# A nanobody against a Streptomyces TetR family regulator

The starting design was a 124-residue nanobody that laid its CDR3 across a largely helical face of the target, a TetR family transcriptional regulator C-terminal domain-containing protein from Streptomyces. All structures and binding effects described here were computed, and none was measured.

Target sequence: MDKALTEESDPRTGFARMLHEAATAYTDPGHPAGCLVITAATNYSTLTADIEQDLRERRRANVRSFETRLEDARSRGSLGKDTDTRALAVYFAAVVQGMSQQARDGATTEELRRVAEFAMTVWPPSSAS

Starting nanobody: QVQLQESGGGLVQAGGSLRLSCAASGRTSSLNLMGWFRQAPGKEREFVATVQLSSGSTVYADFVKGRFTLSRDNAKNMVYLQMNSLKPEDTAVYYCGASEVEFGPRTTFFYDYWGQGTQVTVSS

A model of the two together, with the target as the first chain:
């Protein structure tokens, strides 16, 4: 509702919360381990070409959504003007994909929370010139 | 270009029930999440419940788990929030939100579209 509100509109906090939620969601014993879209892409070697294309498009949309929000953060001065927002978007997508696989391989919620904390250390300092 | 329209709010006595509806229109094929947030006067908008549209998987806030049930009708691009055993503290404006990505269902940051809100008032 209001962009003037709180840390929820802060891009660093938004990504940190997303990764924290993934750590919990991917290890929830009431759900299949990992992310459904990521899991389907890695486990179905016999998928039809149409299904494979749809899943790929969904993963690319995730990267674009991350990139858009990082570009907005850069334009507001929350990230330095020289930040490679595309690379950072792909980085966070890779982190989430890796968290999903680690959950399937038996990683605990706490282990994935530490991964999320580590991932956030790459957040560049803001640089308003 | 997605538009969300809520309905079903109103005044209800404590212990009563309401069913909220949210209709999505426009380019709805791009949506991955639809759900509900609420905002009481003087408070931040808080997560209530969300469903992943492709799988039907739902996530609920701890405070509403067991009393509220989120369901969907993909053919109609509708989500519903059945709210039972309502308490005065459930009084808030309830907002439908939708996101084009599957991440961050509990935070407003990744929701791209919002409705205008529907008032729920629970009297003691």
């Amino acid at each position: 509702m209001d962009k003037a509100l709180t840390e929820e509109s802060d891009p660093r906090t938004g990504f940190a919360r997303m990764l924290h939620e993934a750590a919990t969601a991917y290890t929830d014993p009431g759900h299949p381990a990992g992310c459904l879209v990521i899991t389907a892409a890695t486990n179905y070697s016999t998928l039809t070409a149409d299904i494979e294309q749809d899943l790929r498009e969904r993963r690319r949309a995730n990267v674009r959504s991350f990139e858009t929000r990082l570009e907005d953060a850069r334009s507001r001065g929350s990230l330095g003007k020289d930040t490679d927002t595309r690379a950072l978007a792909v980085y966070f997508a890779a982190v989430v994909q890796g968290m999903s696989q680690q959950a399937r391989d038996g990683a605990t919620t706490e282990e994935l929370r530490r991964v999320a904390e580590f991932a956030m250390t790459v957040w560049p300092p803001s640089s308003a010139s | 270009q997605v538009q969300l329209q809520e309905s079903g709010g109103g005044l209800v006595q404590a212990g009563g029930s309401l069913r909220l509806s949210c209709a999505a229109s426009g380019r709805t094929s791009s949506l991955n999440l639809m759900g509900w947030f609420r905002q009481a006067p003087g408070k931040e908008r808080e997560f209530v419940a969300t469903v992943q549209l492709s799988s039907g998987s739902t996530v609920y806030a701890d405070f509403v788990k067991g009393r509220f049930t989120l369901s969907r009708d993909n053919a109609k691009n509708m989500v519903y929030l059945q709210m039972n055993s309502l308490k005065p503290e459930d009084t808030a404006v309830y907002y439908c939100g939708a996101s084009e990505v599957e991440f961050g269902p509990r935070t407003t940051f990744f929701y791209d579209y919002w409705g205008q809100g529907t008032q729920v008032t629970v009297s003691s």

Numbering runs sequentially along each chain and follows no antibody scheme. The binder's Phe103 sat among target Met18, Asn62, Phe66 and Val96, while its Phe109 and Phe110 covered an adjoining patch around target Phe15. Target Arg69 hydrogen-bonded to the backbone of that pair and formed a salt bridge with binder Asp112. Each design was made from the running best and compared with it.

## CDR3 along the helical face

The first design carried G104P, at a glycine that only grazed target Met18 and Glu21. The modeled complex suggested much looser binding than at the start, and the mutation was dropped. The binder could no longer be placed reliably. With so little contact to lose, the likely cause was the backbone, since glycine allows conformations that proline forbids.

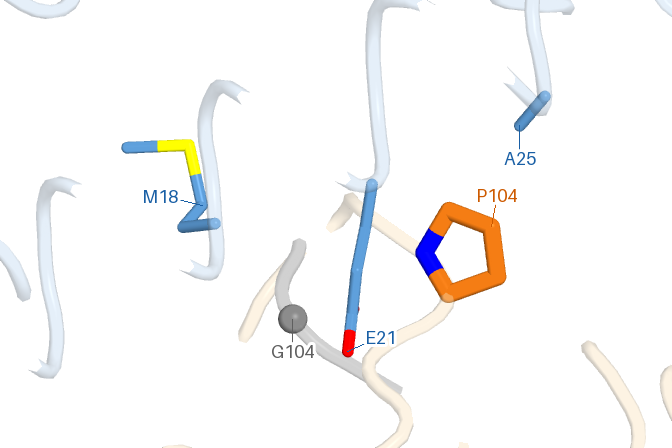
G104P laid onto the earlier pose, with the old residue in gray, the new one in orange, and target Met18, Glu21 and Ala25 in blue. Throughout, dashed lines are the polar contacts of just the one model drawn; the text follows the consensus of the predictions, so the two can differ.

V101I added one carbon to a valine resting against target Ser65. This made for a better predicted binder, which became the running best. Ile101 kept that contact and also reached target Asn62 and Phe66, so it probably covered more surface while retaining valine's branching near the backbone.

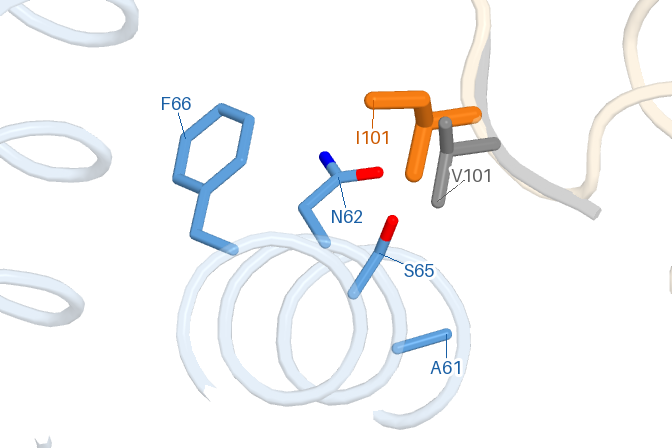
V101I beside target Ala61, Asn62, Ser65 and Phe66.

## The aromatic pair and the polar contacts

F110Y put a hydroxyl on the ring lying against target Gly14, Phe15, Met18, Phe66 and Arg69. Compared with the running best, it was predicted to reduce affinity sharply, and Phe110 stayed. No trustworthy pose emerged. The mostly nonpolar site plausibly offered the hydroxyl neither room nor a hydrogen-bonding partner.

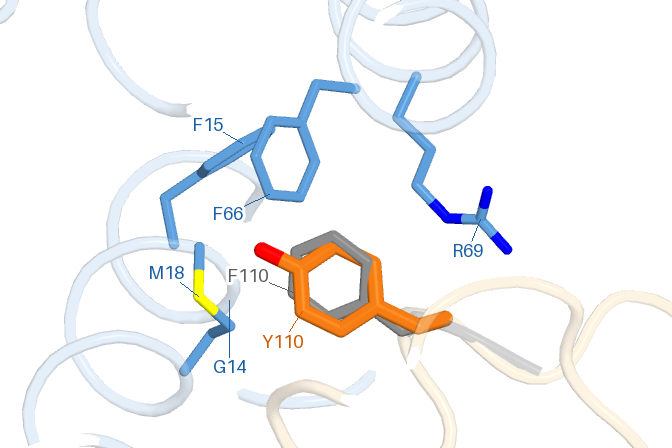
F110Y laid onto the earlier pose, among target Gly14, Phe15, Met18, Phe66 and Arg69.

The next design combined P105K and F109Y. Binder Pro105 had brushed target Glu21, while Phe109 lay on target Pro11, Gly14, Phe15 and Arg69. In our computational screen, the pair was predicted to weaken binding greatly and was discarded. The docking became uncertain. Losing proline's rigidity or crowding in a hydroxyl could each have been responsible.

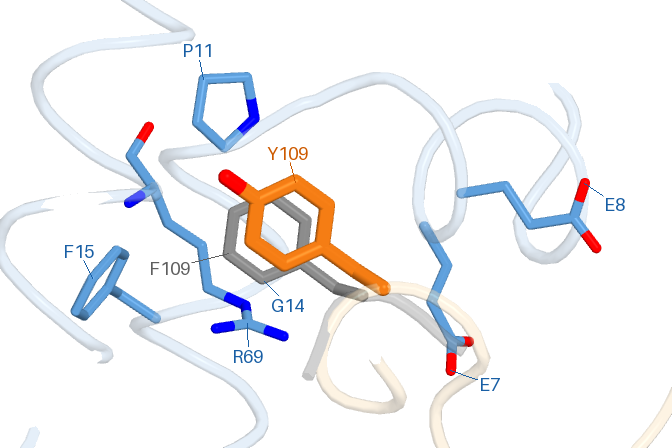
F109Y laid onto the earlier pose, with target Glu7, Glu8, Pro11, Gly14, Phe15 and Arg69.

N32Y and F110E changed a CDR1 asparagine hydrogen-bonded to target Arg58 and the ring nestled against target Phe15, Met18 and Phe66. Together they seemed to diminish predicted affinity severely, and neither was kept. The model found no convincing placement. Burying a carboxylate among nonpolar groups is generally costly, although the tyrosine may also have contributed.

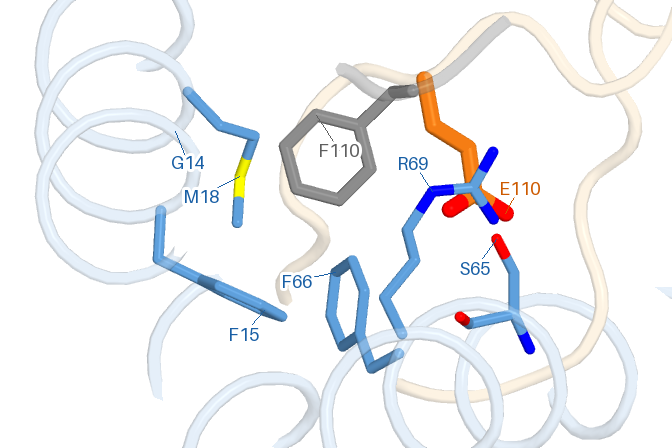
F110E laid onto the earlier pose, with target Gly14, Phe15, Met18, Ser65, Phe66 and Arg69.

N32Y was then paired with I101P, replacing both the partner of target Arg58 and the isoleucine on target Asn62, Ser65 and Phe66. Modeling suggested far looser binding, so the running best stood. Again there was no dependable pose. Proline may have distorted CDR3, but N32Y was never tested alone and its share remained unknown.

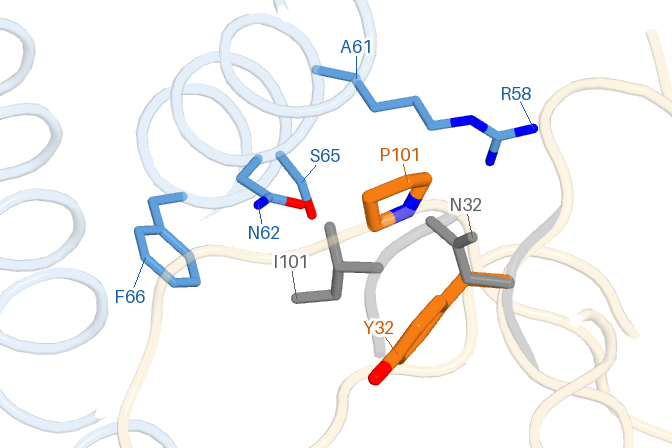
N32Y and I101P laid onto the earlier pose, with target Arg58, Ala61, Asn62, Ser65 and Phe66.

R106H and D112E came together. Binder Arg106 had leaned on target Glu21 and made a backbone hydrogen bond to it, and Asp112 held the salt bridge to target Arg69. The pair made for a much worse binder in the prediction and was set aside. Its position on the target was unresolved. Histidine may have given up helpful positive charge, or the longer glutamate may have misaligned the salt bridge.

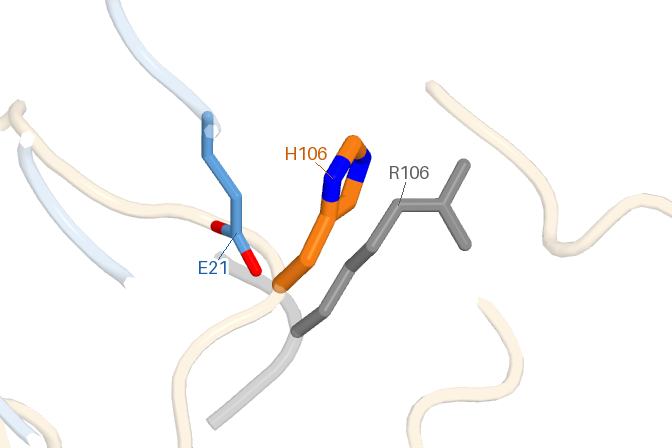
R106H beside target Glu21.

## Around target Asn62 and Phe66

F103L exchanged the ring contacting target Met18, Asn62, Phe66 and Val96 for a smaller, branched side chain. It was predicted to enhance affinity greatly over the running best, and was carried forward with V101I. Leu103 touched the same target residues, while binder Ile101 traded target Phe66 for Ala61. The contacts alone did not explain so large a gain, but leucine may have fitted the pocket with less strain than a flat ring.

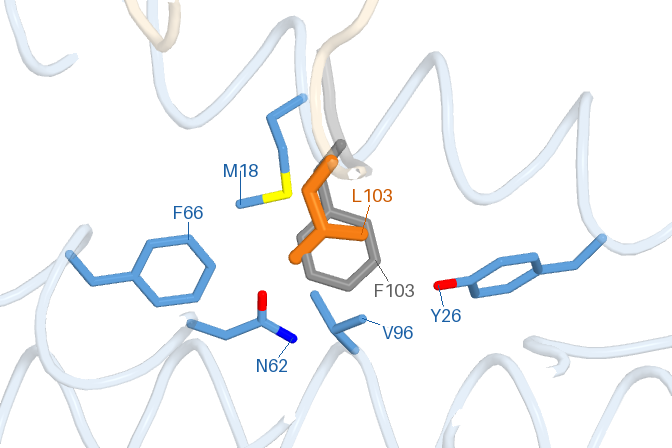
F103L among target Met18, Tyr26, Asn62, Phe66 and Val96.

I101V restored valine where isoleucine now lay along target Ala61, Asn62 and Ser65. The screen predicted much weaker binding, and Ile101 was retained. Valine lost target Asn62, the pose shifted, and binder Leu103 no longer reached target Val96. Isoleucine thus apparently helped to seat the leucine as well as making contacts of its own.

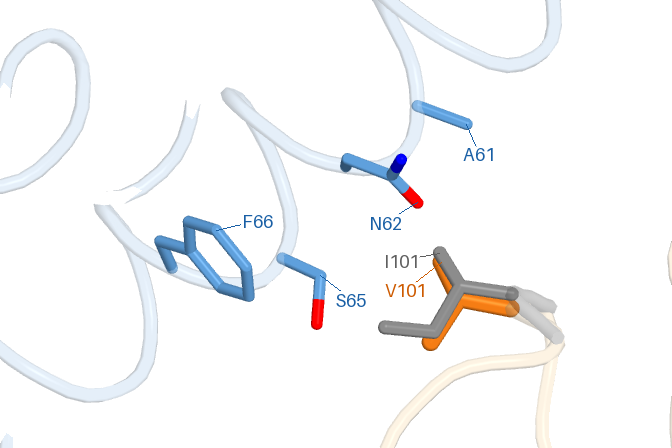
I101V beside target Ala61, Asn62, Ser65 and Phe66.

## The margins of the CDR3 footprint

G104L and Y111F altered two lightly engaged residues, the glycine near target Met18 and Glu21 and a tyrosine skimming target Arg69. They seemed to cut computed affinity steeply and were not kept. Leu104 found no consistent contact, Phe111 remained marginal, and binder Ile101 lost target Ala61, although Glu102 gained contacts with target Arg58 and Asn62. The loop may have rearranged unfavorably, through either mutation.

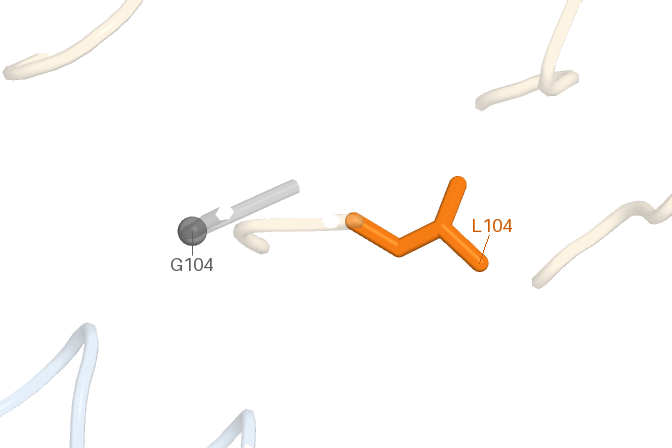
G104L with the old binder laid onto the new pose and no target residue close enough to draw.

Y111D changed only that tyrosine at the edge of target Arg69. The model suggested far looser binding than for the running best, and Tyr111 stayed. No reliable complex was obtained. So slight a contact did not account for the loss; perhaps the ring supported the binder's own loop structure.

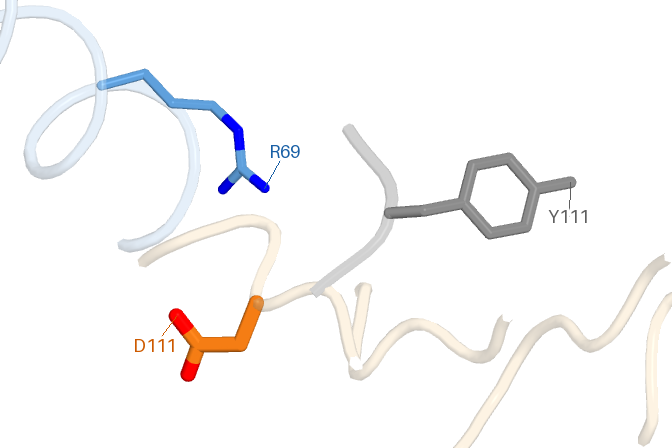
Y111D laid onto the earlier pose, near target Arg69.

E100W and I101L replaced a glutamate just reaching target Ala61 and the isoleucine on target Ala61, Asn62 and Ser65. They made for a much poorer predicted binder and were dropped. Leu101 exchanged target Ala61 for Phe66, and the pose moved. Binder Tyr111 gained a backbone hydrogen bond to target Arg69, but Leu103 lost target Asn62. Either the added bulk or the altered branching could have unseated the loop.

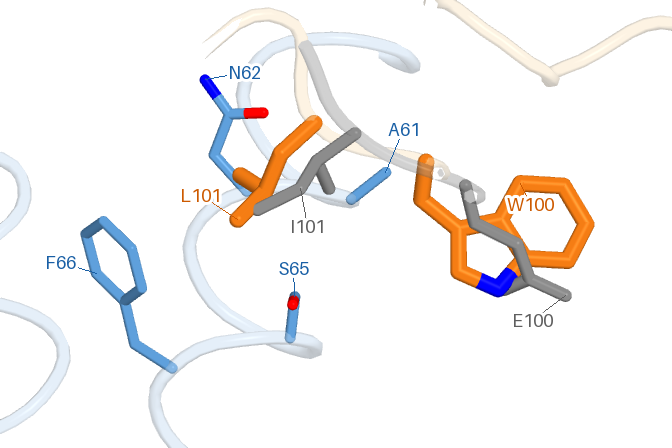
E100W and I101L with target Ala61, Asn62, Ser65 and Phe66.

T107K lengthened a residue in light contact with target Glu8, Arg17 and Glu21. Relative to the running best, it was predicted to reduce affinity greatly, and Thr107 remained. The binder had no well-defined placement. Despite the nearby glutamates, lysine may have been repelled by target Arg17, or the loop may have needed threonine to hold its shape.

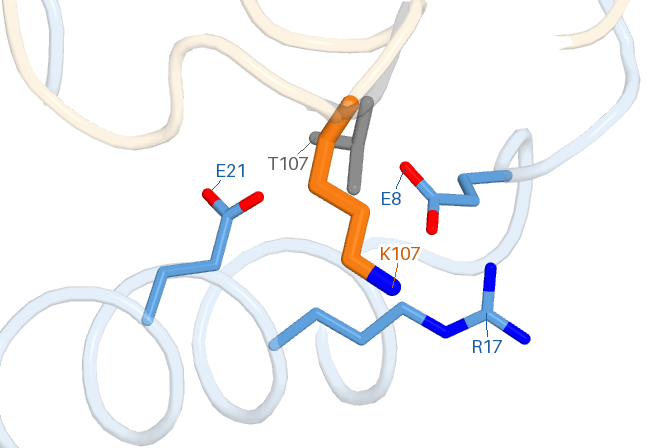
T107K laid onto the earlier pose, with target Glu8, Arg17 and Glu21.

## Along the helix bearing target Met18 and Glu21

L103W placed a double ring where leucine met target Met18, Asn62, Phe66 and Val96. In our screen it was predicted to weaken binding greatly, so Leu103 was kept. Tryptophan held those contacts, added target Gln97 and hydrogen-bonded to target Tyr26, while binder Ile101 lost target Ala61. Since leucine had also outperformed phenylalanine, the extra contacts probably came at the price of crowding.

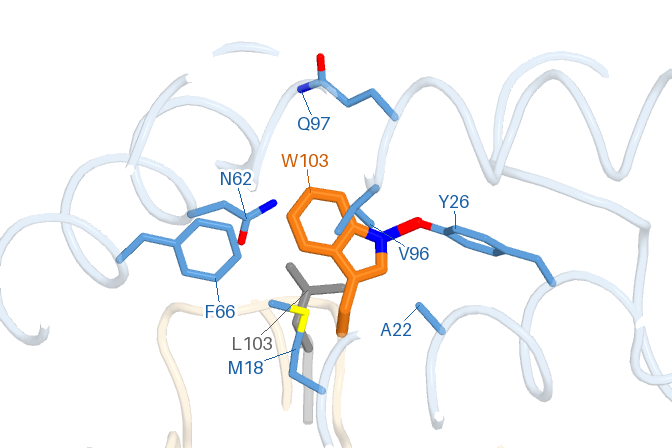
L103W among target Met18, Ala22, Tyr26, Asn62, Phe66, Val96 and Gln97.

G104S and F109W changed the glycine beside target Met18 and Glu21 and the ring on target Glu8, Pro11, Gly14, Phe15 and Arg69. They appeared to diminish modeled affinity sharply and were discarded. Ser104 pressed against target Met18 and hydrogen-bonded to Glu21. Trp109 gained target Ser9 but lost Glu8 and Phe15, and binder Leu103 lost target Met18. The new polar bond probably could not repay the lost hydrophobic packing, though the two mutations' effects were not separable.

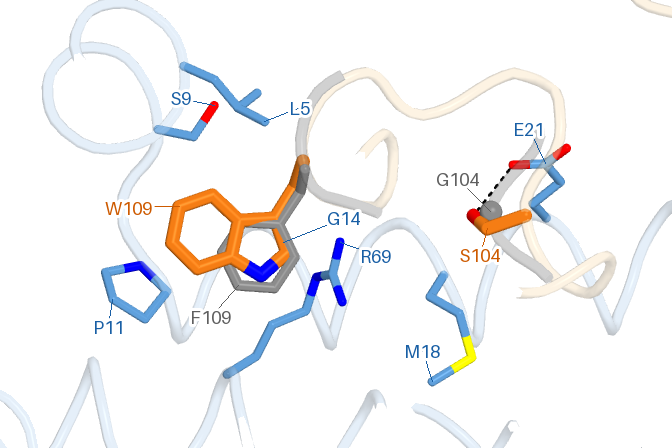
G104S and F109W with target Leu5, Ser9, Pro11, Gly14, Met18, Glu21 and Arg69.

P105F and R106K both lay by target Glu21, which the proline had grazed and the arginine had held through packing and a backbone hydrogen bond. The modeled complex suggested tighter binding, and this design became the running best. Phe105 rested on target Glu21 and Ala25 and added a backbone hydrogen bond to the glutamate, while Lys106 kept arginine's contacts. Replacing proline frees a backbone NH, which plausibly helped, but neither mutation was tested alone. The earlier design with Lys105 and Tyr109 had also freed that NH and fared badly.

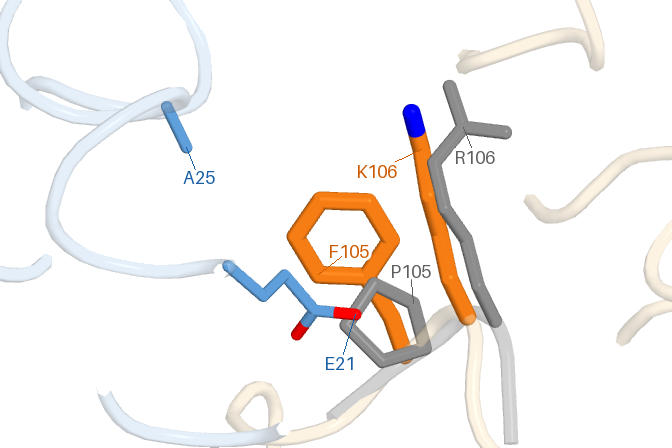
P105F and R106K beside target Glu21 and Ala25.

## The whole interface

The best design overall carried V101I, F103L, P105F and R106K. It was predicted to bind far better than the start, with a confidently modeled interface.

Final nanobody: QVQLQESGGGLVQAGGSLRLSCAASGRTSSLNLMGWFRQAPGKEREFVATVQLSSGSTVYADFVKGRFTLSRDNAKNMVYLQMNSLKPEDTAVYYCGASEIELGFKTTFFYDYWGQGTQVTVSS

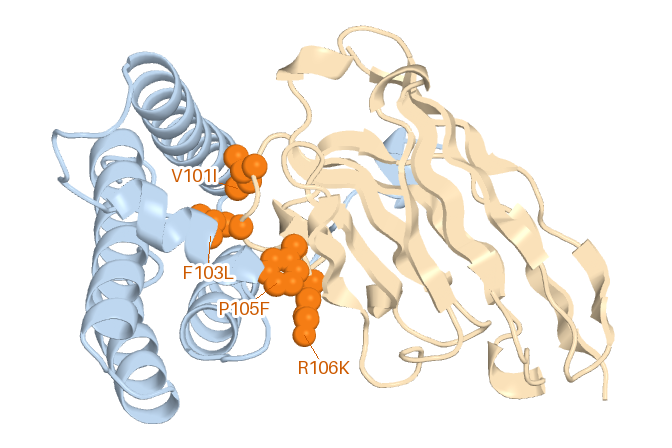
The final complex, with the target in pale blue, the binder in pale orange and the side chains that differ from the start as orange spheres.

The predictions favored a CDR3 with closely fitted hydrophobic side chains: isoleucine at 101 along target Ala61, Asn62 and Ser65, leucine at 103 reaching target Val96, and phenylalanines at 109 and 110 around target Phe15. Polar contacts framed this core. The backbone of binder Gly104, Phe105 and Lys106 engaged target Glu21, with the ring at 105 extending to target Ala25. Binder Asp112 and the backbone at 109 and 110 held target Arg69, and binder Glu102 and Ser54 engaged target Arg58.

Single mutations argued against valine at 101, aromatic bulk at 103, proline at 104, lysine at 107, a hydroxyl on the ring at 110 and aspartate at 111. The case for keeping Phe109 and Asp112, and for avoiding other side chains at 104, rested on paired mutations and was less certain. Overall, the predictions favored good fit over added bulk, and called for care even with loop residues that hardly met the target.